Designing a minibinder for a Marinobacter glycoside hydrolase family 108 protein

The target, from a TtsA-like glycoside hydrolase family 108 domain-containing protein of Marinobacter sp.: MIDEIITDVMKAEGWDSYTNDPADRGGPTKWGITQKKWSEHHGIEATEDDIKAITEVQARDFYEKKYVIAPRFNLLPYMIIPLVIDSGVNSGVRCASKWVQRAVGAKQDGWIGDKSIARAMESNHVSTFLRIVSYRCKLYGRLVARDAQLKAAQDAGFKLQARFASGWNNRVMRFLERLAGSIEK

The starting binder, 70 residues long: MSLSAAERSVSSLIALLLSEDDVDEVGGMSVEEFVAAFAAADAAASPDDRLDPEELDDLRDMARDKMERQ

Modelled complex:
């Protein structure tokens, strides 16, 4: 289960595609891992060649340590683990942790401690899953809507950030499709 | 008939938050400046469409995470 989630995340982040767009916020990137994140992971200043050389095994270890073990997402109810890990990669570990806590009525301090885990285990797992999907989708929808609102009084020459909606919507909807399949079993 | 510098920065940061790879303009706007500018635009929306304080806090966390990846 965890290995499959990490594989899915790595595919969604571009797999072994190397990018280094000068206009891009992240610089040298492979497996969805930026030069800054790789440098932080190893405690050294990584070079562009170091990023190009990242292997699949190294990338899996990075994602597991940073987005599964360190935030304690592997300790959550089995049903929500894939969605929470993906949300941590996509929206940030702190944001994803608060979404779990909000869904189960725990203190929203952004850290999955023992009290958060206990509340999650005691809560309805399907309801928790659906609440997290709702929080994630609502926020992204609002971002697109505000960009469009900002541009509504202007000439039609501006790119709308709605152009990215298929990507982020499809990414979260795959988790709903998997939940539906799990419930049928 | 044109977006202000602040409006362009908000639009570029929204693109960054949506996990896109190609952004024409990534300003020097701080997380706090972005959240404030977004909240100002949000105030012009209908009450039912506005983010509540909890959701604005989510936006702050997302923006911080994405900008730390720079």
């Amino acid at each position: 289960m965890i290995d499959e989630i990490i594989t899915d995340v790595m595919k969604a982040e571009g797999w072994d595609s190397y990018t280094n767009d000068p206009a891009d916020r992240g610089g040298p990137t492979k497996w969805g891992i930026t030069q800054k994140k790789w440098s932080e992971h190893h405690g050294i200043e990584a070079t562009e060649d170091d990023i190009k050389a990242i292997t699949e095994v190294q990338a899996r270890d990075f994602y597991e340590k940073k987005y599964v073990i360190a935030p304690r997402f592997n300790l959550l109810p089995y049903m929500i683990i894939p969605l929470v890990i993906d949300s941590g990669v996509n929206s940030g570990v702190r944001c994803a942790s608060k979404w779990v806590q909000r869904a189960v009525g725990a203190k929203q301090d952004g850290w999955i401690g023992d009290k958060s885990i206990a509340r999650a285990m005691e809560s309805n797992h399907v309801s928790t899953f659906l609440r997290i999907v709702s929080y994630r989708c609502k926020l992204y929808g609002r971002l697109v809507a505000r960009d469009a609102q900002l541009k509504a009084a202007q000439d039609a020459g501006f790119k709308l950030q709605a152009r990215f909606a298929s990507g982020w919507n499809n990414r979260v909807m795959r988790f709903l499709e998997r939940l539906a399949g799990s419930i049928e079993k | 008939m044109s977006l202000s510098a602040a409006e362009r920065s908000v639009s570029s940061l929204i693109a960054l938050l949506l996990s896109e790879d190609d952004v024409d303009e990534v300003g020097g706007m701080s997380v706090e400046e972005f959240v404030a500018a977004f909240a100002a635009a949000d105030a012009a929306a209908s009450p039912d469409d506005r983010l509540d304080p909890e959701e604005l806090d989510d936006l702050r966390d997302m923006a911080r995470d994405k900008m730390e990846r720079q």

The site is mostly helical. Binder helix 1 meets a hydrophobic patch around target Y140, L143, F164 and W168. Helix 2 and the following loop face target R142 and R146, while helix 3 runs past target R102, K98 and R94 toward V89 and K36.

All structures and changes in binding here come from computation, not experiment. Each variant is made from the incumbent, the best design so far, and compared with it. Substituted residues are the binder's, and their contact partners are the target's.

1. Problem: In helix 3, E54 and D58 both form salt bridges with target R102, and hydrogen-bond to Q108 and W99 respectively. What does E54Q/D58K do? Solution: The modelled interaction gets far weaker, and the start remains the incumbent. The variant cannot be placed reliably. Removing two acids and adding a lysine probably spoils the match to this basic surface.

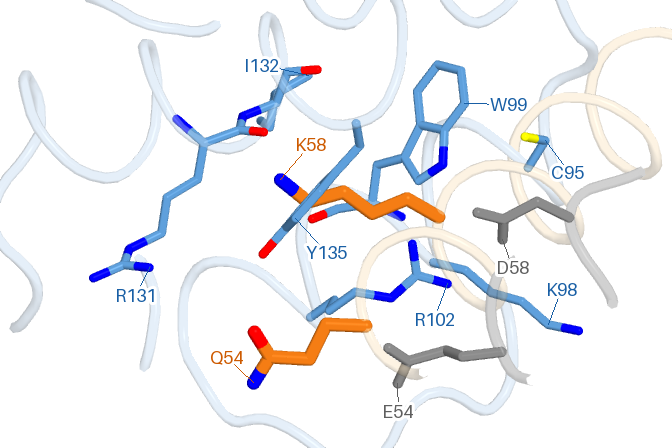
D58K and E54Q overlaid on the earlier pose near target W99 and R102, with old side chains gray, new ones orange and target residues blue. Each close-up shows one of several predicted models, with close polar atoms joined by dashes; some don't hold up in repeat predictions, and the text doesn't count them.

2. Problem: Loop residue D22 has no stable partner, while D49 pairs with target R142 and hydrogen-bonds through its backbone to R142 and R146. How does D22P/D49V fare? Solution: It scores level with the incumbent and is not kept. P22 grazes target D24, V49 rests against A145, and binder E55 loses its salt bridge to K138. The charge at 49 appears dispensable in this pairing.

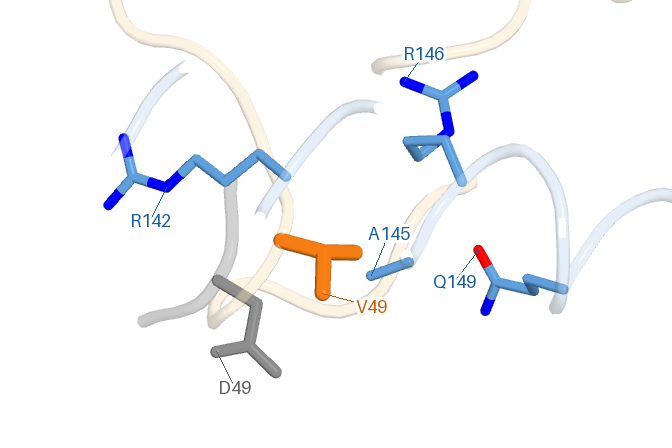
D49V beside target R142, A145 and R146.

3. Problem: L3 in helix 1 lies against target K151, Q154 and F158, and loop residue R50 brushes R142. What follows from L3V/R50D? Solution: The pair is expected to reduce affinity greatly, so the incumbent stays. No dependable pose emerges. Valine may cover too little surface, or the charge reversal may disturb an already acidic loop.

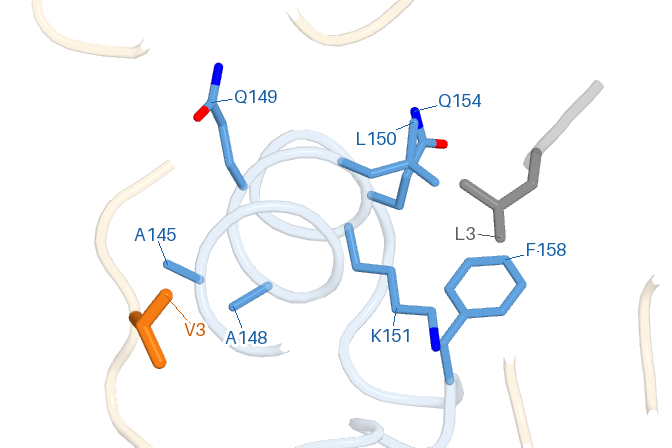
L3V overlaid on the earlier pose, with target K151, Q154 and F158.

4. Problem: L18 in helix 1 nestles among target Y140, L143, V144, Q161, F164 and W168, while E55 in helix 3 pairs with K138. Does L18M/E55I help or hurt? Solution: The modelled interface deteriorates, and the variant is dropped. M18 reaches A165 but leaves F164 and W168, and I55 touches K138 without a salt bridge. Since binder D52 takes over that bridge, poorer aromatic packing is a plausible cause.

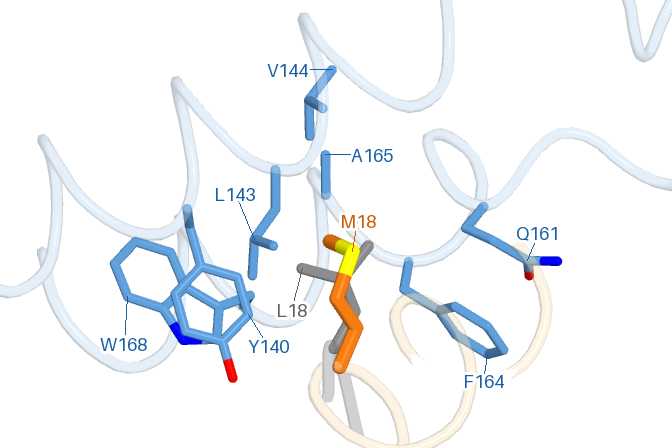
L18M among target Y140, L143, F164 and W168.

5. Problem: Loop residue D21 makes no lasting contact, and the backbone of E68, late in helix 3, hydrogen-bonds to target K36. What comes of D21E/E68D? Solution: The variant scores above the start and becomes the incumbent. E21 just reaches F164, D68 keeps the bond to K36, and binder Q70 gains a hydrogen bond to the backbone of target G26. These small changes do not clearly explain the gain.

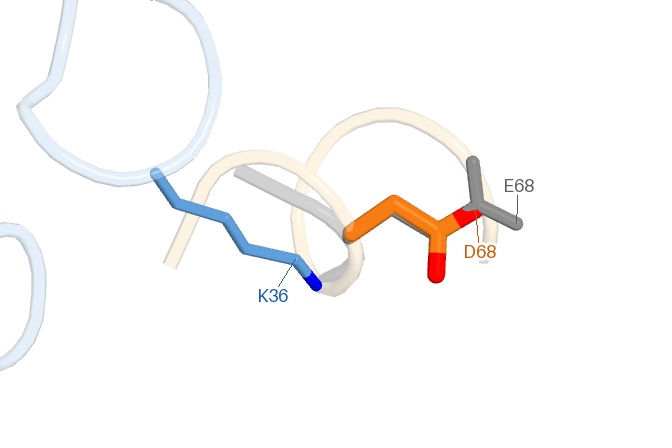
E68D next to target K36.

6. Problem: E54 pairs with target R102 and hydrogen-bonds to Q108, while D65, further along helix 3, rests on G92. How does E54L/D65H compare? Solution: The modelled interaction gets stronger, and both substitutions are carried forward. L54 only skims its former partners, but H65 lies against Y67, S91 and G92 and hydrogen-bonds to the V89 backbone. Binder D58 also gains a salt bridge to K98. A ring that both packs and bonds may outweigh the lost R102 pairing, though neither substitution is tested alone.

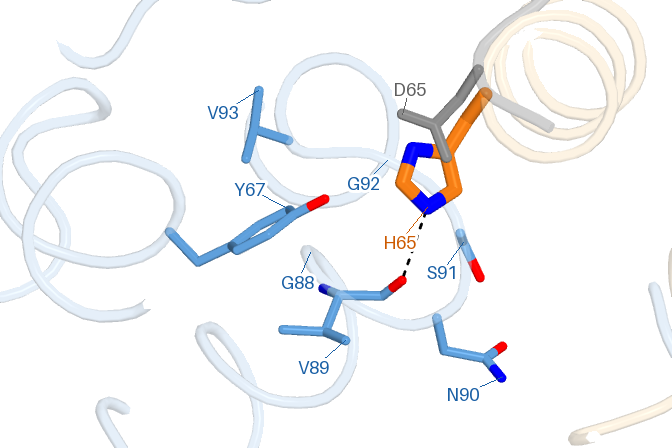
D65H with target Y67, V89, S91 and G92.

7. Problem: L18 fills the hydrophobic patch, and D68 now forms salt bridges with target K36 and K37, close to the acidic E40. What happens with L18R/D68G? Solution: It scores far below the incumbent and is set aside. The binder shifts, leaving R18 in faint contact with target E13 and G68 hardly touching the lysines. The cost of burying a charge probably drives residue 18 out of the patch.

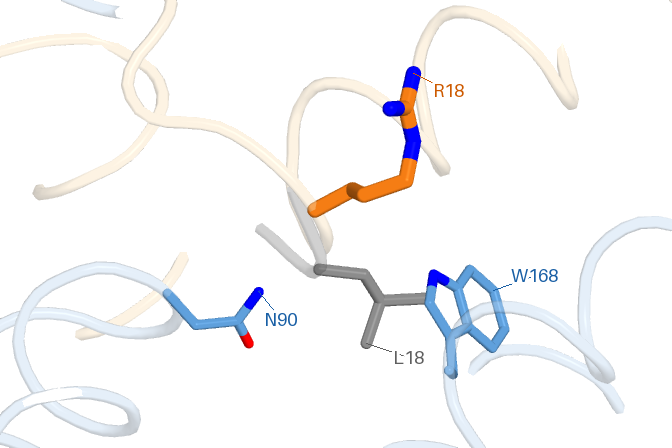
L18R near target N90 and W168, with the earlier binder overlaid on the variant's pose.

8. Problem: L54 skims target R102 and Q108, while H65 engages Y67, S91, G92 and the V89 backbone. What is the effect of L54R/H65A? Solution: The modelled interface deteriorates sharply, and the incumbent stands. In an altered pose, R54 lies against the similarly charged R102, and A65 scarcely reaches S91 and G92. Repulsion and loss of the ring may both contribute.

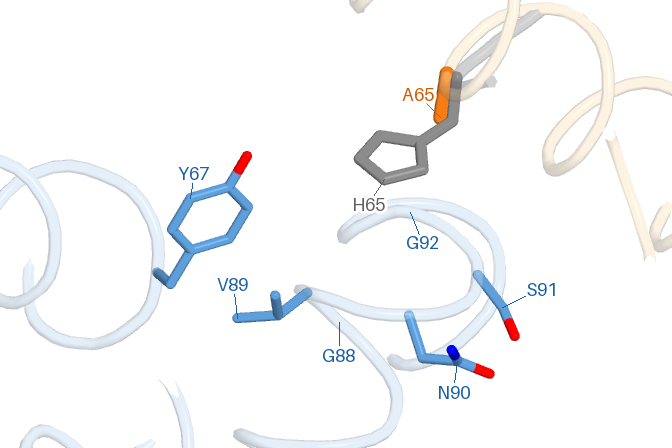
H65A facing target Y67, V89, S91 and G92.

9. Problem: S11 in helix 1 hydrogen-bonds to target D147, K151 and Q161, and L54 sits lightly on R102 and Q108. Where does S11K/L54F land? Solution: It scores below the incumbent, which is retained. K11 forms a salt bridge with D147 and bonds to the K159 backbone, while F54 leans on Q108. Binder A15 loses contact with F164. The new interactions apparently do not repay the loss of serine's compact network.

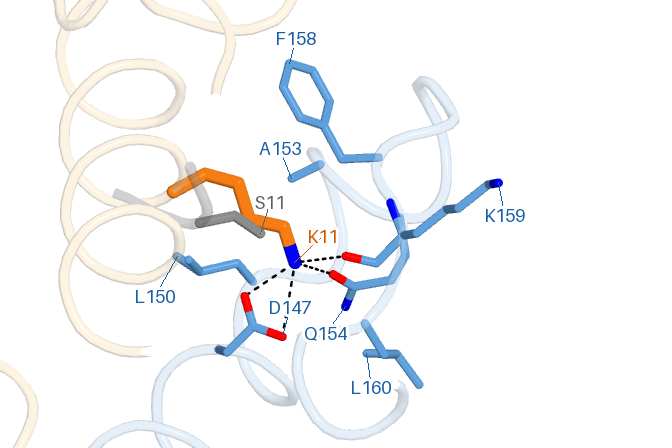
S11K amid target D147, L150, F158 and K159.

10. Problem: D49 pairs with target R142 and R146, while D58 pairs with K98 and R102, touches C95 and hydrogen-bonds to W99. What does D49P/D58E bring? Solution: It is expected to reduce affinity and is not adopted. P49 keeps only a backbone bond to R142. E58 holds W99 and R102 but loses C95 and the K98 salt bridge. Since valine at 49 is tolerated in variant 2, the longer acid or proline's rigidity may be responsible.

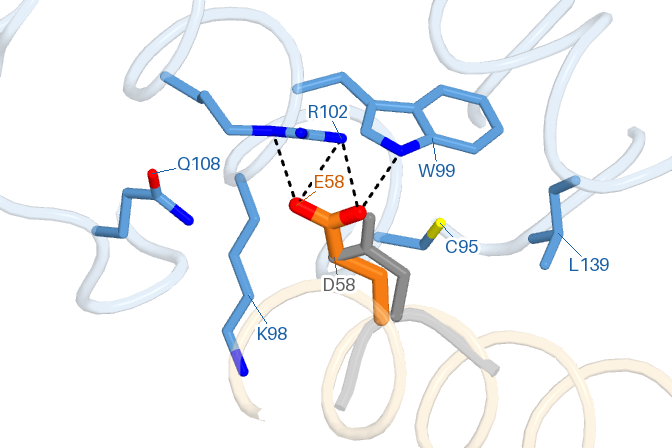
D58E beside target C95, K98, W99 and R102.

11. Problem: F38 in helix 2 covers target R142, L143 and R146, and H65 sits by Y67, bonded to the V89 backbone. How does F38L/H65D perform? Solution: The modelled interaction gets much weaker, leaving the incumbent in place. The pose is too uncertain to read contacts from. Aspartate at 65 presumably forfeits the ring's interactions, and the smaller leucine may add to the loss.

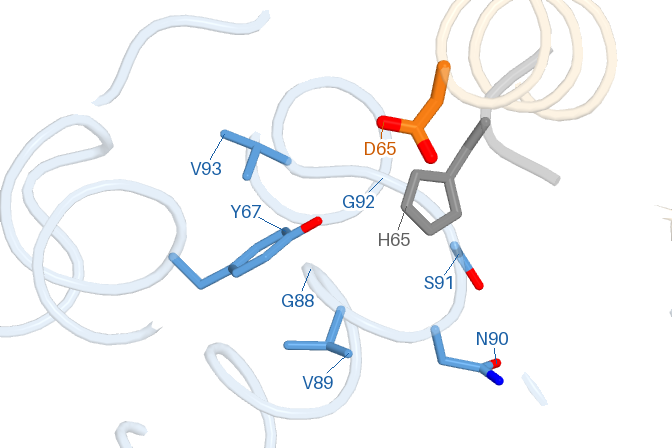
H65D with target Y67, V89 and S91.

12. Problem: S11 bonds to target D147, K151 and Q161, and L18 reaches across the patch from Y140 to W168. What results from S11Y/L18F? Solution: A large drop in predicted affinity rules the variant out. Y11 touches L150 and F158 but hydrogen-bonds only to Q161, and F18 loses F164 and W168. Binder I14 also leaves L143, suggesting that the bulky rings keep helix 1 from seating closely.

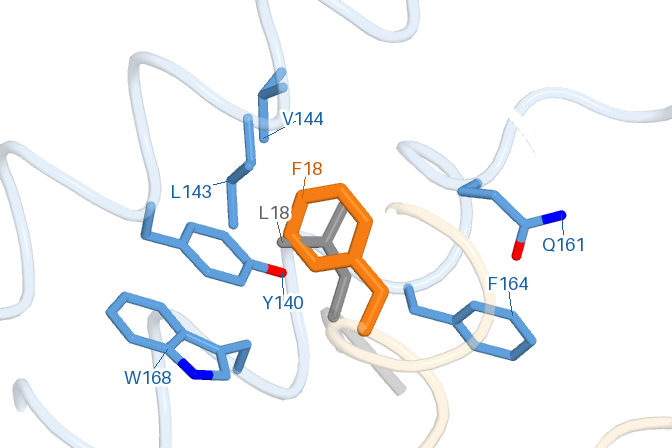
L18F among target Y140, L143, F164 and W168.

13. Problem: The terminal M1 grazes target Q154, A156 and F158, while H65 contacts Y67, V89, S91 and G92. What about M1I/H65L? Solution: This variant scores far below the incumbent and is discarded. I1 rests on Q154. L65 retains S91 and G92 but loses Y67 and the hydrogen bond, and binder D68 and R69 lose salt bridges to K36 and E13. Hydrophobic bulk alone seems a poor replacement for histidine.

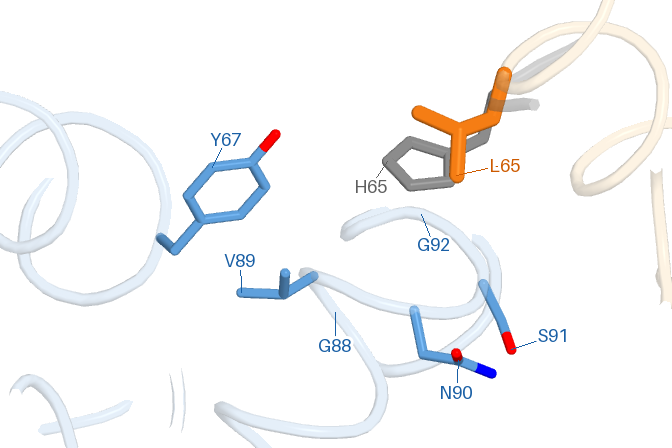
H65L near target Y67, V89, S91 and G92.

14. Problem: L17 touches target L143, beside L18 in the hydrophobic patch. How does the interface respond to L17Y/L18W? Solution: The modelled interface deteriorates severely, so neither substitution is kept. The binder moves, Y17 hydrogen-bonds to Q154, and W18 finds no stable partner. The patch probably cannot accommodate this much added bulk.

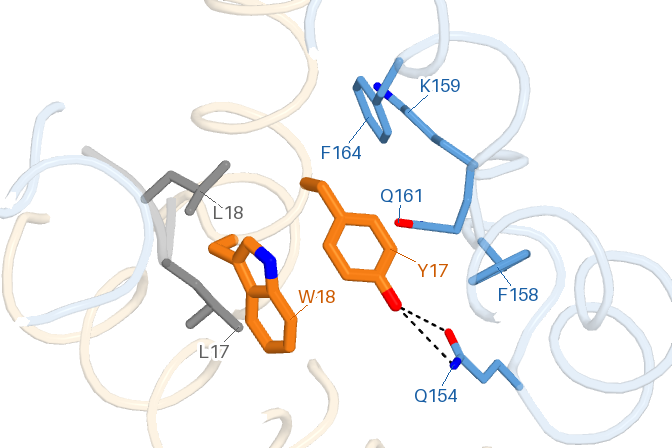
L18W and L17Y near target Q154, Q161 and F164, with the earlier binder overlaid on the variant's pose.

15. Problem: D22 lies near the like-charged target D24, and F38 covers R142, L143 and R146. What does D22E/F38M change? Solution: Predicted affinity is essentially unchanged, and the incumbent stays. E22 remains beside D24, while M38 contacts R146 and bonds to it through the backbone. An aromatic ring at 38 therefore seems optional.

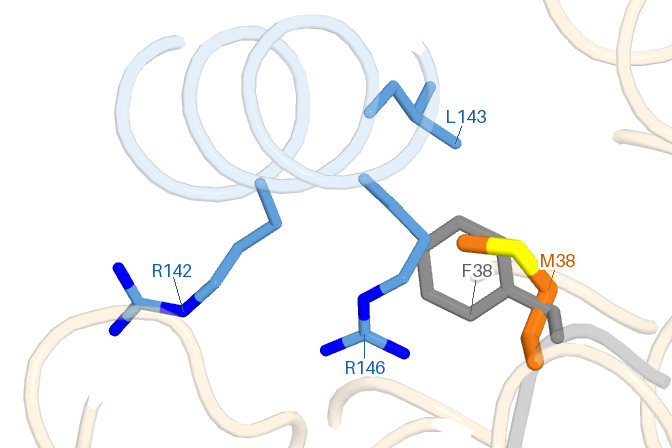
F38M against target R142, L143 and R146.

16. Problem: R50 lightly touches target K138 and R142, and D57 in helix 3 pairs with K98. How does R50F/D57L turn out? Solution: The modelled interaction gets far weaker, and the variant is rejected. It has no trustworthy pose. Losing an acid opposite K98 may matter. Both variants that replace R50 fare badly, which hints at a role within the binder, though its sparse target contacts offer no explanation.

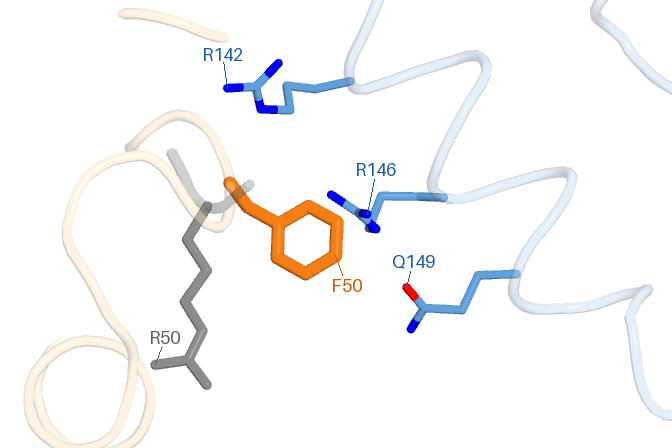
R50F overlaid on the earlier pose, with target R142, R146 and Q149.

17. Problem: Loop residue E20 touches target G167 and pairs with R171, whereas G27 has no regular partner. What follows from E20D/G27L? Solution: The variant scores about the same and is not carried forward. D20 keeps the salt bridge and L27 stays clear of the target, which probably explains the indifference.

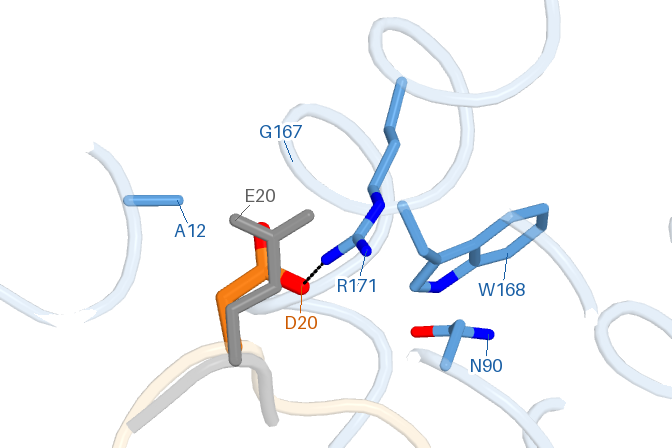
E20D beside target G167 and R171.

18. Problem: L3 lies against target K151, Q154 and F158, and L59 in helix 3 touches L143. What does L3Q/L59I do? Solution: It is expected to enhance affinity and becomes the incumbent. Q3 merely brushes K151, while I59 contacts both L139 and L143, and binder D58 also reaches L139. Closer hydrophobic packing there may be the reason, but the two substitutions cannot be separated.

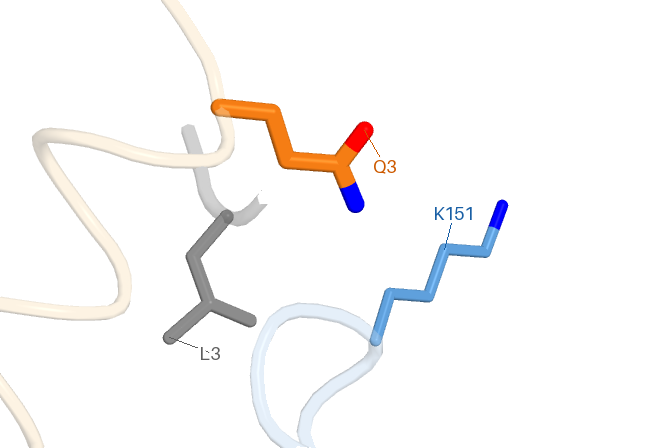
L3Q near target K151, with the earlier binder overlaid on the variant's pose.

The best design is variant 18, which carries L3Q/D21E/E54L/L59I/D65H/E68D. It scores far above the start, and its interface is predicted with confidence.

Its sequence: MSQSAAERSVSSLIALLLSEEDVDEVGGMSVEEFVAAFAAADAAASPDDRLDPLELDDIRDMARHKMDRQ

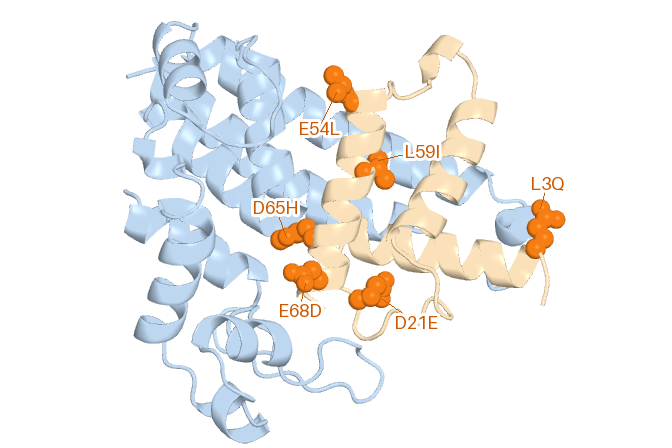
The final complex, with the target pale blue, the binder pale orange and side chains that differ from the start as orange spheres.

Because substitutions come in pairs, lessons about single positions are inferences. On binder helix 1, the predictions favor leucine at 18 in the hydrophobic patch, supported by I14, A15 and L17, and a small hydrogen-bonding serine at 11. Every variant with methionine, arginine or an aromatic at 18, or a large residue at 11, scores lower.

On helix 3, they favor acids at 57, 58 and 61 facing target R94, K98 and R102, with aspartate preferred at 58. Isoleucine at 59 suits target L139 and L143, and histidine at 65 offers both a ring for Y67 and a hydrogen bond to the V89 backbone. Binder positions 20, 22, 27, 38 and 49 appear to allow some variation. The predictions argue against positive charge at 54 or 58, against replacing R50, and against alanine, aspartate or leucine at 65.